Shaping an antibody against a bacterial nucleotidyltransferase family protein

The target was a bacterial protein of the nucleotidyltransferase family, or possibly one domain of it.

Target sequence: MRYLFIGKSGAILLGFPDTTQDADLFVEKDAANARALVHALRSLGFRLTGTEAEEIERGKDFVQLRNGPFDLDLVFAPDGIERFEDAWRRRVMVEGFPVCHLDDIIASKEAARRAKDLESLPRLRAFRDYWRSHRREP

The binder was an antibody Fv, numbered here sequentially along each chain.

Starting sequences: VH: EVQLQQSGAELVRPGASVKLSCTTSGFSFTLSFIHWVKQRPEQGLEWIGRLDPEDGETKYDPKFQGKATITVDTSSNTAYLHLSSLTSEDTAVYYCDGETAFGFFDYWGPGTSVTVSS VL: DIVMTQSPSSLTVTTGEKVTMTCKSSQSLYHKEVKANVLTWYQQKPGQSPKLLIYWGVLRKSGVPDRFTGSGSGTDFTLSISGVQAEDLAVYYCQNRYVDPLTFGAGTKLELK

Structure prediction before any mutation:
């Protein structure tokens, strides 16, 4: 099963100074992968409806799960990332968790342009700039 | 999983040079910074400098310019610390410190003991 | 260079007590655009390498017990241990990770009675 942490939870795993109780996963759109995901979610205690399981199995672009041990967003086609394989090659491994590169997280939020994304982007860009510029003097 | 392995203890004479190694695994080497830190016996920690393995760029504390040189072999995920013109003040443990992506999963090697003795 | 001043230089306490130690920087470590302080705390147990404890001044690294709390902002930072355990015997260092050179404090040694 292939997936990547994305969104705010992905940024936090990369060290972004914030907190969340949610998880955001970019999931490879593949029938076998989706069936494995449904199985894994049920084993974790998610009470998937038949509709939710079917949506996941067909790779609906965005699926929100709120009836498990934590809130989970599944994204099969995030804006700003053309192919899963490209994001997979750029992934950052964090203590065994596969995470989207920060550039991909930022690109997906830039493309989505939702109110919450626009609010978080300045800090995310500054976080990226801090790392890339590495200890600028004022 | 994440591992930094450092070269073995060194016993050297004053005026000599030594080259210490730090080999990394379990993280994205080119998306990290490798730092070197000195700790004299029963003393605190001193930052020597860092390496960006992606382009080989280095930065040093001015106190170590001329003393320390940091280099890299990206094909083996290995950073090196070269110390020149050794004196008794260079007797210390030298740590490598892996600052993985964005500086938050900081991992330290076991240290290399360097003893400068006449 | 940013000077990092830690106090006290040593503490002797009994298990179960609350411990507080401070770290003061000669310049602000607050990054205005990230809206967080670029300060790191390390724990070094006897005979061991330092281990990351707290980053961004307040965030615990995965696996660090909840009894460790980082706080403060700007130039004044505090590490607190609520209910000290025997395994907390160590020297604690703060480090400026904001601007080069990335200087350390001199450390606070925690000892048990």
């Amino acid at each position: 099963m292939r997936y990547l942490f994305i969104g705010k939870s992905g940024a936090i795993l990369l060290g972004f100074p914030d907190t969340t109780q949610d998880a955001d996963l970019f999931v490879e759109k593949d029938a076998a992968n989706a069936r494995a995901l449904v199985h894994a979610l049920r084993s974790l205690g998610f009470r998937l409806t038949g509709t939710e399981a079917e949506e996941i199995e067909r790779g609906k672009d965005f699926v929100q799960l709120r009836n498990g041990p934590f809130d989970l967003d599944l994204v099969f086609a995030p804006d700003g990332i053309e192919r899963f394989e490209d994001a997979w090659r750029r992934r950052v491994m964090v203590e065994g968790f596969p995470v989207c590169h920060l550039d991909d997280i930022i690109a997906s939020k830039e493309a989505a342009r939702r109110a919450k994304d626009l609010e978080s982007l300045p800090r995310l860009r500054a976080f990226r700039d801090y790392w890339r510029s590495h200890r600028r003097e004022p | 999983e994440v591992q930094l392995q450092q070269s073995g203890a060194e016993l050297v004479r004053p005026g000599a040079s030594v080259k210490l190694s730090c080999t990394t695994s379990g993280f994205s080497f080119t998306l990290s910074f490798i730092h070197w830190v000195k700790q004299r016996p029963e003393q605190g920690l001193e930052w020597i400098g860092r390496l960006d393995p992606e382009d080989g760029e280095t930065k040093y504390d001015p106190k170590f310019q001329g003393k320390a040189t940091i280099t890299v072999d990206t094909s083996s995920n290995t950073a090196y610390l070269h110390l020149s013109s050794l004196t008794s003040e260079d007797t210390a443990v030298y740590y490598c410190d892996g600052e993985t992506a964005f500086g938050f999963f900081d991992y330290w090697g076991p240290g290399t003991s360097v003893t400068v003795s006449s | 260079d940013i000077v990092m001043t830690q106090s006290p230089s040593s503490l002797t306490v009994t298990t179960g007590e609350k411990v507080t130690m401070t770290c003061k920087s000669s310049q602000s470590l607050y990054h205005k655009e990230v809206k967080a302080n670029v300060l790191t705390w390390y724990q070094q147990k006897p005979g061991q390498s330092p281990k990351l404890l707290i980053y961004w001044g307040v965030l615990r690294k995965s696996g660090v017990p909840d009894r460790f709390t980082g706080s403060g902002s700007g130039t004044d930072f505090t590490l607190s241990i609520s209910g000290v355990q025997a395994e907390d015997l160590a020297v604690y260092y703060c480090q400026n990770r904001y601007v080069d050179p990335l200087t350390f404090g001199a450390g606070t040694k925690l000892e048990l009675k």

The site on the target brought together the stretch from L13 to T19, a patch including V92, V94, E95, H101 and L102, and a helix bearing F127, Y130 and W131 that led into a loop with H134, R135 and R136. Every structure and binding outcome here was predicted by computer, not measured. Each mutant was built on, and compared with, the working design, meaning the best so far.

The first mutant combined heavy-chain A101M+F102W with light-chain E33F, and it ranked far worse. Heavy-chain F102, in CDR-H3, had nestled among the target's L14, L102, F127 and W131, while the other two positions only grazed the surface. Three larger side chains may have crowded the interface, but the model found no reliable pose to check this against.

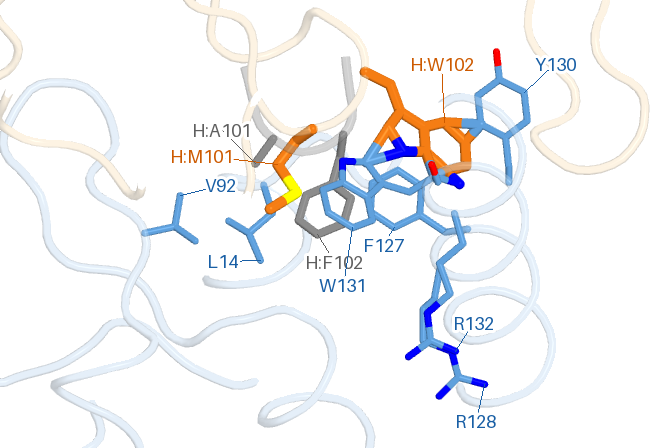
Heavy-chain F102W+A101M near target L14, F127 and W131, with old side chains gray, new ones orange and target residues blue. In every panel, a dashed line is a polar contact in that particular model; only those that persist from model to model count as bonds in the text.

Heavy-chain L31E+F102Y with light-chain R97N was far less likely to bind, by the model. Light-chain R97 had made a backbone hydrogen bond to target Y130, and heavy-chain L31 had brushed target V92 and W131. The new pose was again too uncertain to single out a cause.

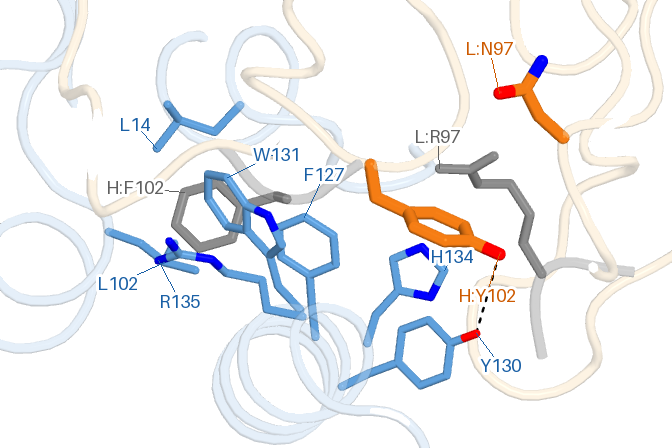
Heavy-chain F102Y and light-chain R97N with target F127, Y130, W131 and R135.

With heavy-chain T100L and light-chain E33K+D100E, the modelled interaction got stronger. The leucine now just reached target M93 and W131, the lysine stayed at the fringe by target R123 and A126, and the longer acid lightly touched target H134 as well as R135. Such faint contacts did not clearly explain the gain. All three substitutions entered the working design.

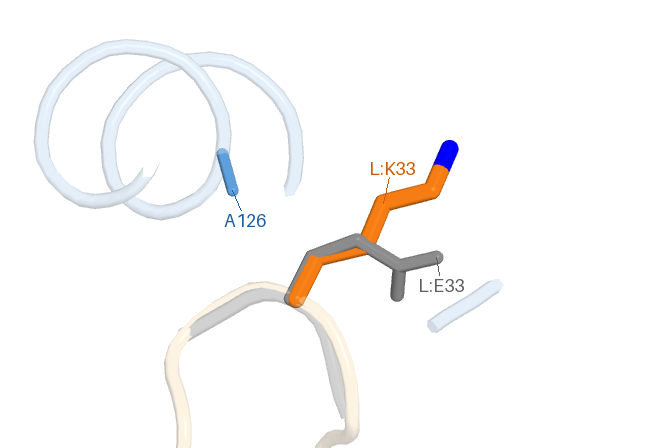
Light-chain E33K beside target A126.

Heavy-chain E57D+F102Y ranked better, and both substitutions were carried forward. In CDR-H2, the shorter acid preserved the salt bridge to target R136 and the hydrogen bond to H134, and now also lay against that histidine. The tyrosine gave up target L14 but kept the other packing, adding a hydrogen bond to target H101. An aromatic ring with a polar tip plausibly suited this pocket, so tyrosine alone was unlikely to explain its earlier poor showing.

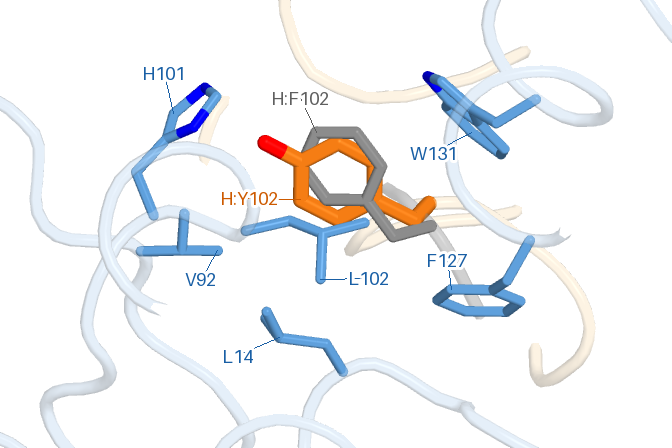
Heavy-chain F102Y among target H101, L102, F127 and W131.

Heavy-chain A101K plus light-chain V34I made the modelled interaction much weaker. The lysine traded light contact with target L14, V92 and V94 for a glancing touch on W131. The isoleucine, in CDR-L1, kept its contacts and added target Y130, but heavy-chain F104 came away from target F127 and R135. Local additions may have disturbed the wider fit.

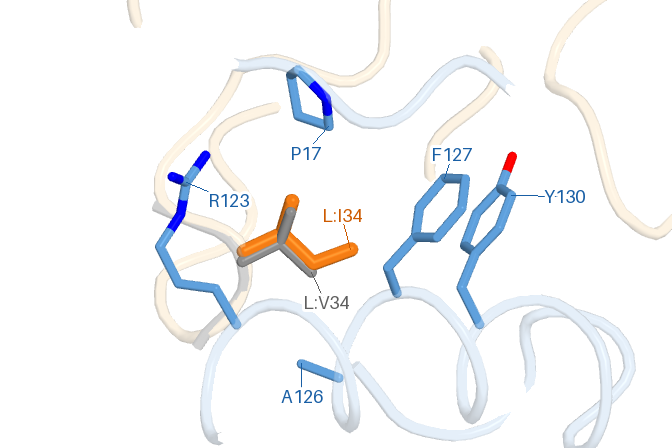
Light-chain V34I near target P17, R123, A126, F127 and Y130.

Next came heavy-chain L31E+G103V with light-chain L59I, which ranked worse. The valine packed against target L14 and formed a backbone hydrogen bond with it. However, the glutamate had no steady partner, the isoleucine lost the leucine's contact with target P17, and heavy-chain Y102 left target F127.

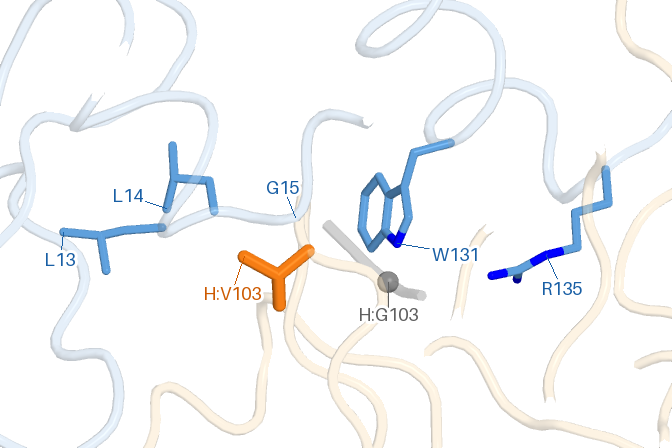
Heavy-chain G103V beside target L13, L14 and G15.

The model judged heavy-chain F104M+F105W with light-chain L59Q much less likely to bind. The two phenylalanines had covered target F127, Y130, R135 and G15, and the leucine had rested on target P17. No dependable pose emerged, though altering all three hydrophobic contacts could well have spoiled the fit.

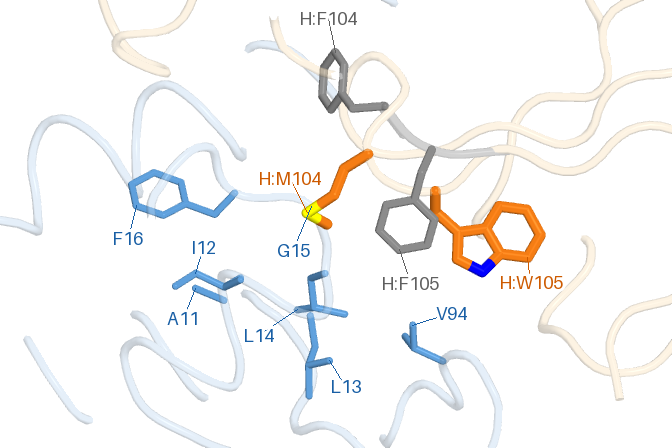
Heavy-chain F104M+F105W, laid onto the working design's pose, near target L13, L14, G15 and V94.

Heavy-chain D55S+Y102E+Y107D ranked far worse. Glutamate barely reached the pocket walls that tyrosine had packed against, and a charge was probably a poor replacement for a ring there. The aspartate lost the hydrogen bond and packing with target E95, itself an acid, and the serine lost a faint contact with target H134.

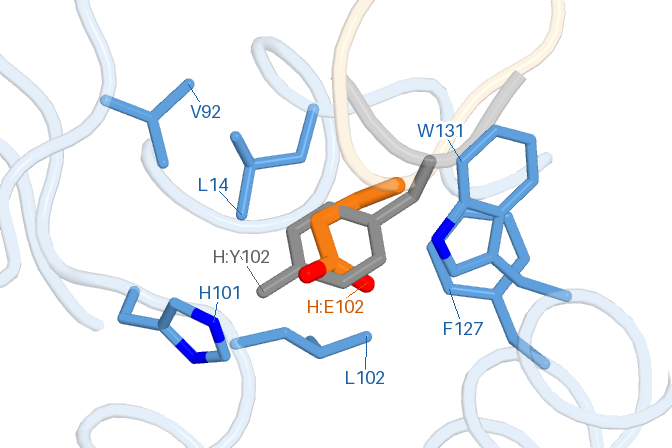
Heavy-chain Y102E among target H101, L102, F127 and W131.

For heavy-chain D57K+F104A with light-chain W56L, the modelled interaction weakened sharply. The substitutions put a positive charge where an acid had paired with target R136 and removed two rings from target F127. The tryptophan had also hydrogen-bonded to the backbone of target G15. Any of these could have mattered, and no trustworthy pose was available to separate them.

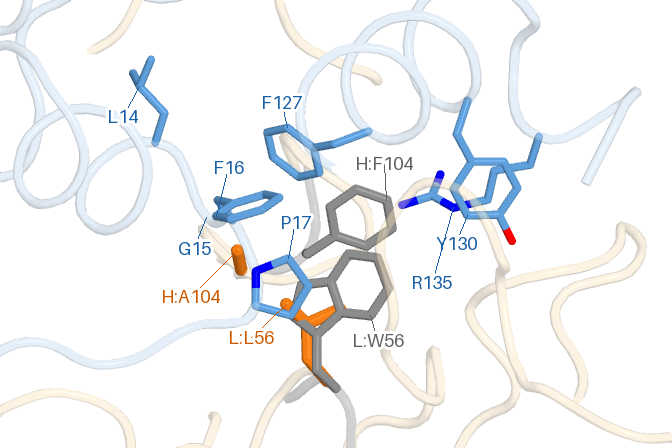
Light-chain W56L and heavy-chain F104A, laid onto the working design's pose, near target G15, P17, F127 and Y130.

Heavy-chain G103V with light-chain H31S+R97W came out far worse in the ranking. The valine again engaged target L14, and the tryptophan packed on target R135, removing a clash of like charges. But the serine lost the histidine's packing on target Y130 and P138, and the heavy chain lost hydrogen bonds to target H101 and H134, which may have outweighed the gains.

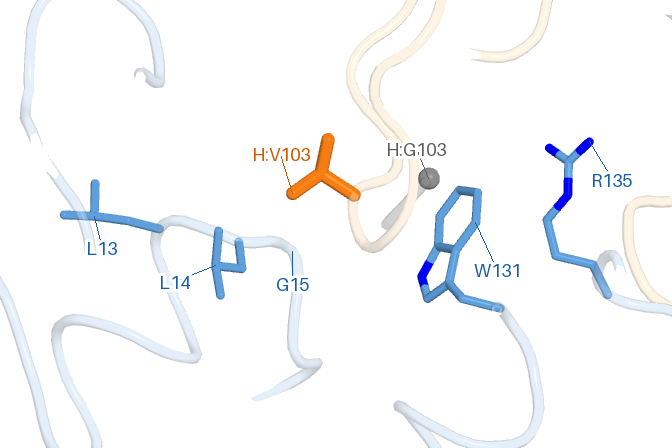
Heavy-chain G103V with target L14, G15, W131 and R135.

Heavy-chain E99F+Y107N was less likely to bind, by the model. The glutamate had formed a salt bridge with target R135, and the tyrosine a hydrogen bond with target E95. Neither replacement found a steady partner, suggesting that at least one of those polar contacts had been useful.

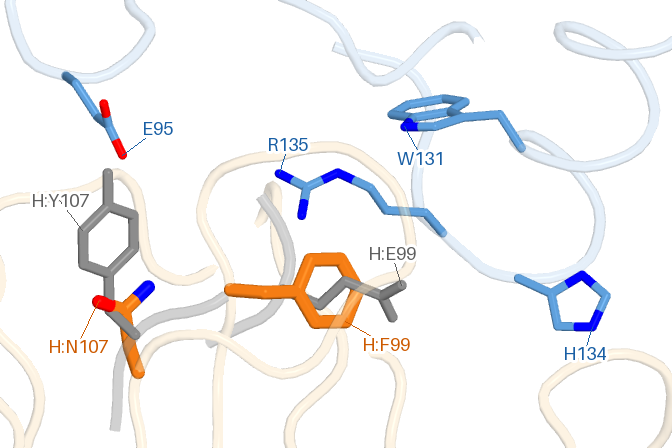
Heavy-chain E99F+Y107N with target E95 and R135.

Heavy-chain S32N+G103K plus light-chain S62D gave a much weaker modelled interaction. The asparagine still only skimmed target W131, and the lysine lay against target L14 and G15. The aspartate replaced a hydrogen bond to target E95 with a meeting of negative charges, a plausible penalty. Contacts between CDR-H2 and target H134 also slipped away.

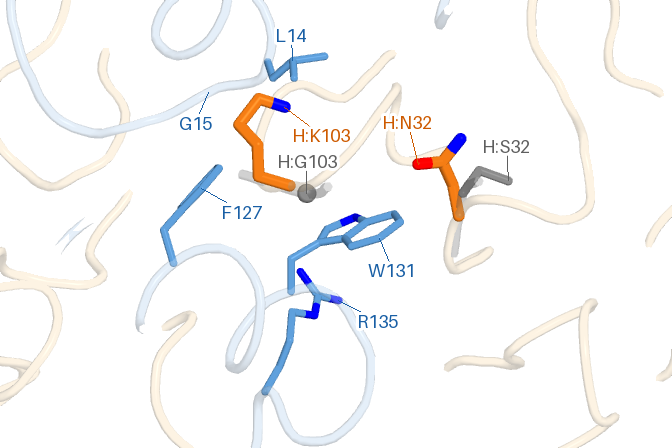
Heavy-chain G103K+S32N near target L14, G15 and W131.

Heavy-chain L31E+A101K+G103V ranked better and became the working design. The glutamate and lysine only grazed target H101 and W131, respectively, while the valine packed on target L14. Heavy-chain F104 gained a backbone hydrogen bond to that leucine, and heavy-chain Y102 shifted its hydrogen bond from target H101 to R132. Each substitution had appeared in a losing mutant, so the benefit seemed to depend on the combination, perhaps through a reseating of CDR-H3.

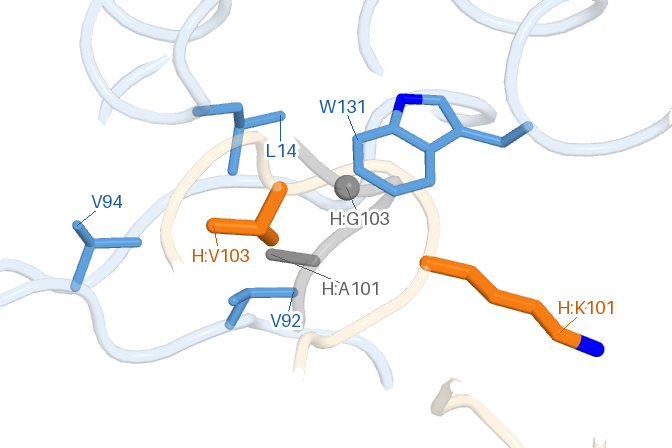
Heavy-chain G103V+A101K near target L14, V92, V94 and W131, with the old binder laid onto the new pose.

Heavy-chain D106E with light-chain V34I+R97N was far less likely to bind, according to the model. Neither acid held a steady target contact. The isoleucine added target F127 and Y130, and the asparagine retained the backbone bond to Y130. Meanwhile heavy-chain D57 lost its salt bridge with target R136, and heavy-chain F105 left target L14 and G15, possibly the greater cost.

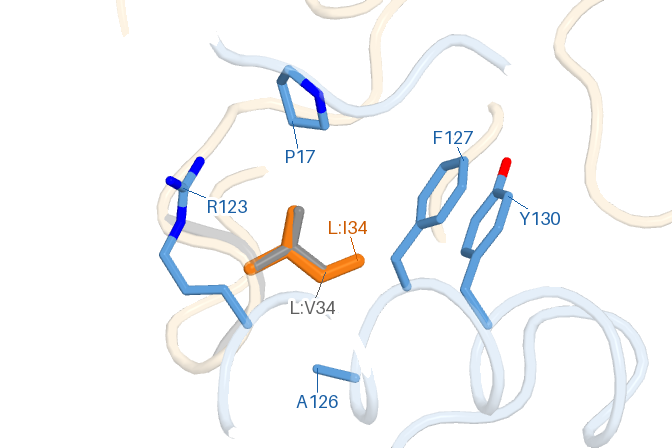
Light-chain V34I with target P17, A126, F127 and Y130.

Heavy-chain R50K with light-chain L59R+R97N also ranked far worse. The lysine scarcely touched target H134, against which arginine had packed. The new light-chain arginine hydrogen-bonded to the backbone of target I12 and F16 but abandoned P17. The asparagine relieved the like-charge contact with target R135, with no overall benefit.

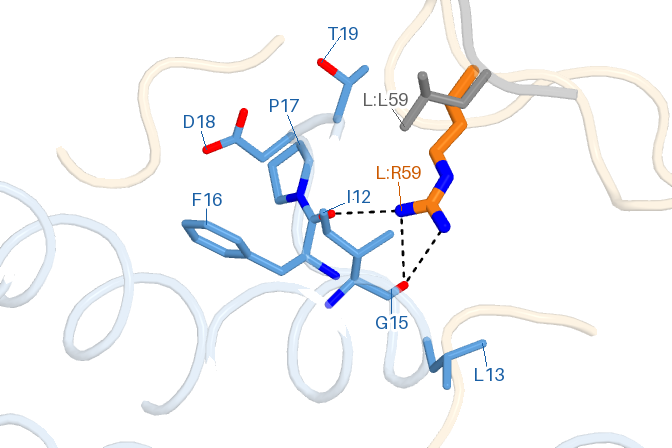
Light-chain L59R near target I12, F16 and P17.

With heavy-chain D55A+E99D and light-chain Y98F, the modelled interaction got far weaker. The phenylalanine gained packing on target Y130 and P138, while the alanine lost a slight touch on target H134. The shorter acid kept its salt bridge to target R135 but no longer packed on W131, which heavy-chain F33 also left. Uncovering that tryptophan may have been costly.

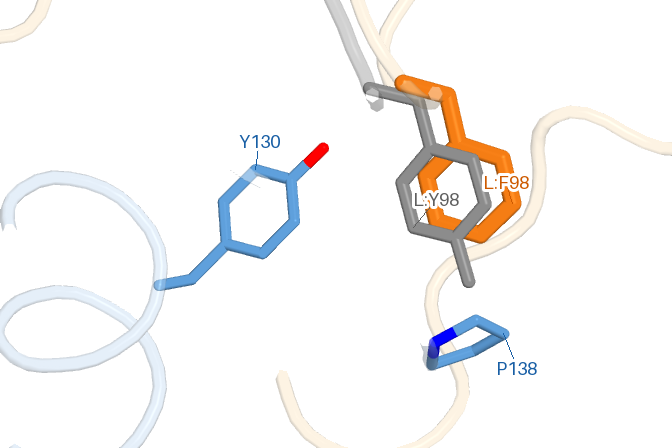
Light-chain Y98F beside target Y130 and P138.

The best design overall therefore carried heavy-chain L31E+E57D+T100L+A101K+F102Y+G103V and light-chain E33K+D100E. It ranked far better than the start, with a confidently predicted interface.

Final sequences: VH: EVQLQQSGAELVRPGASVKLSCTTSGFSFTESFIHWVKQRPEQGLEWIGRLDPEDGDTKYDPKFQGKATITVDTSSNTAYLHLSSLTSEDTAVYYCDGELKYVFFDYWGPGTSVTVSS VL: DIVMTQSPSSLTVTTGEKVTMTCKSSQSLYHKKVKANVLTWYQQKPGQSPKLLIYWGVLRKSGVPDRFTGSGSGTDFTLSISGVQAEDLAVYYCQNRYVEPLTFGAGTKLELK

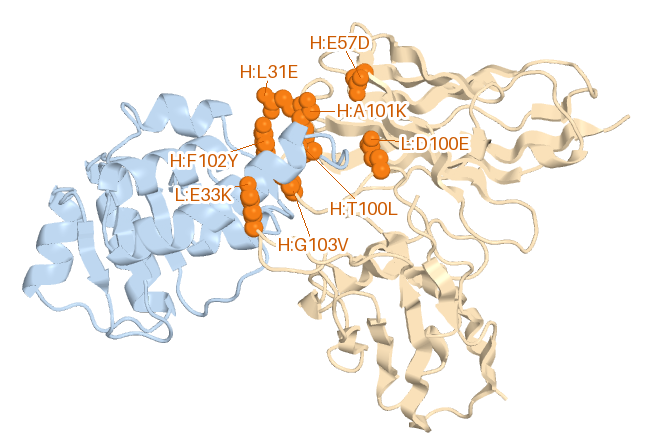
The final complex, with the target pale blue, the binder pale orange and side chains that differ from the start as orange spheres.

So what did this target want? Since substitutions always came in groups, the lessons are inferences. The predictions favored a hydrophobic CDR-H3: tyrosine at heavy-chain 102 against target L102, W131 and R132, valine at 103 on target L14 in the right company, and phenylalanines at 104 and 105 covering target G15, F127 and Y130 between them. They favored acids at heavy-chain 57 and 99 facing target R136 and R135, with heavy-chain F33 and R50 against target H134. On the light chain, they favored keeping V34, W56 and L59 around target P17, and a neutral hydrogen-bonding residue at 62 beside target E95.

The predictions went against stripping out the central rings, enlarging several side chains at once, and placing new like charges opposite target E95 or R136. Even so, every mutant replacing light-chain R97 ranked far worse, despite that arginine's awkward position near target R135. An attractive new contact was not enough when the surrounding interface came loose.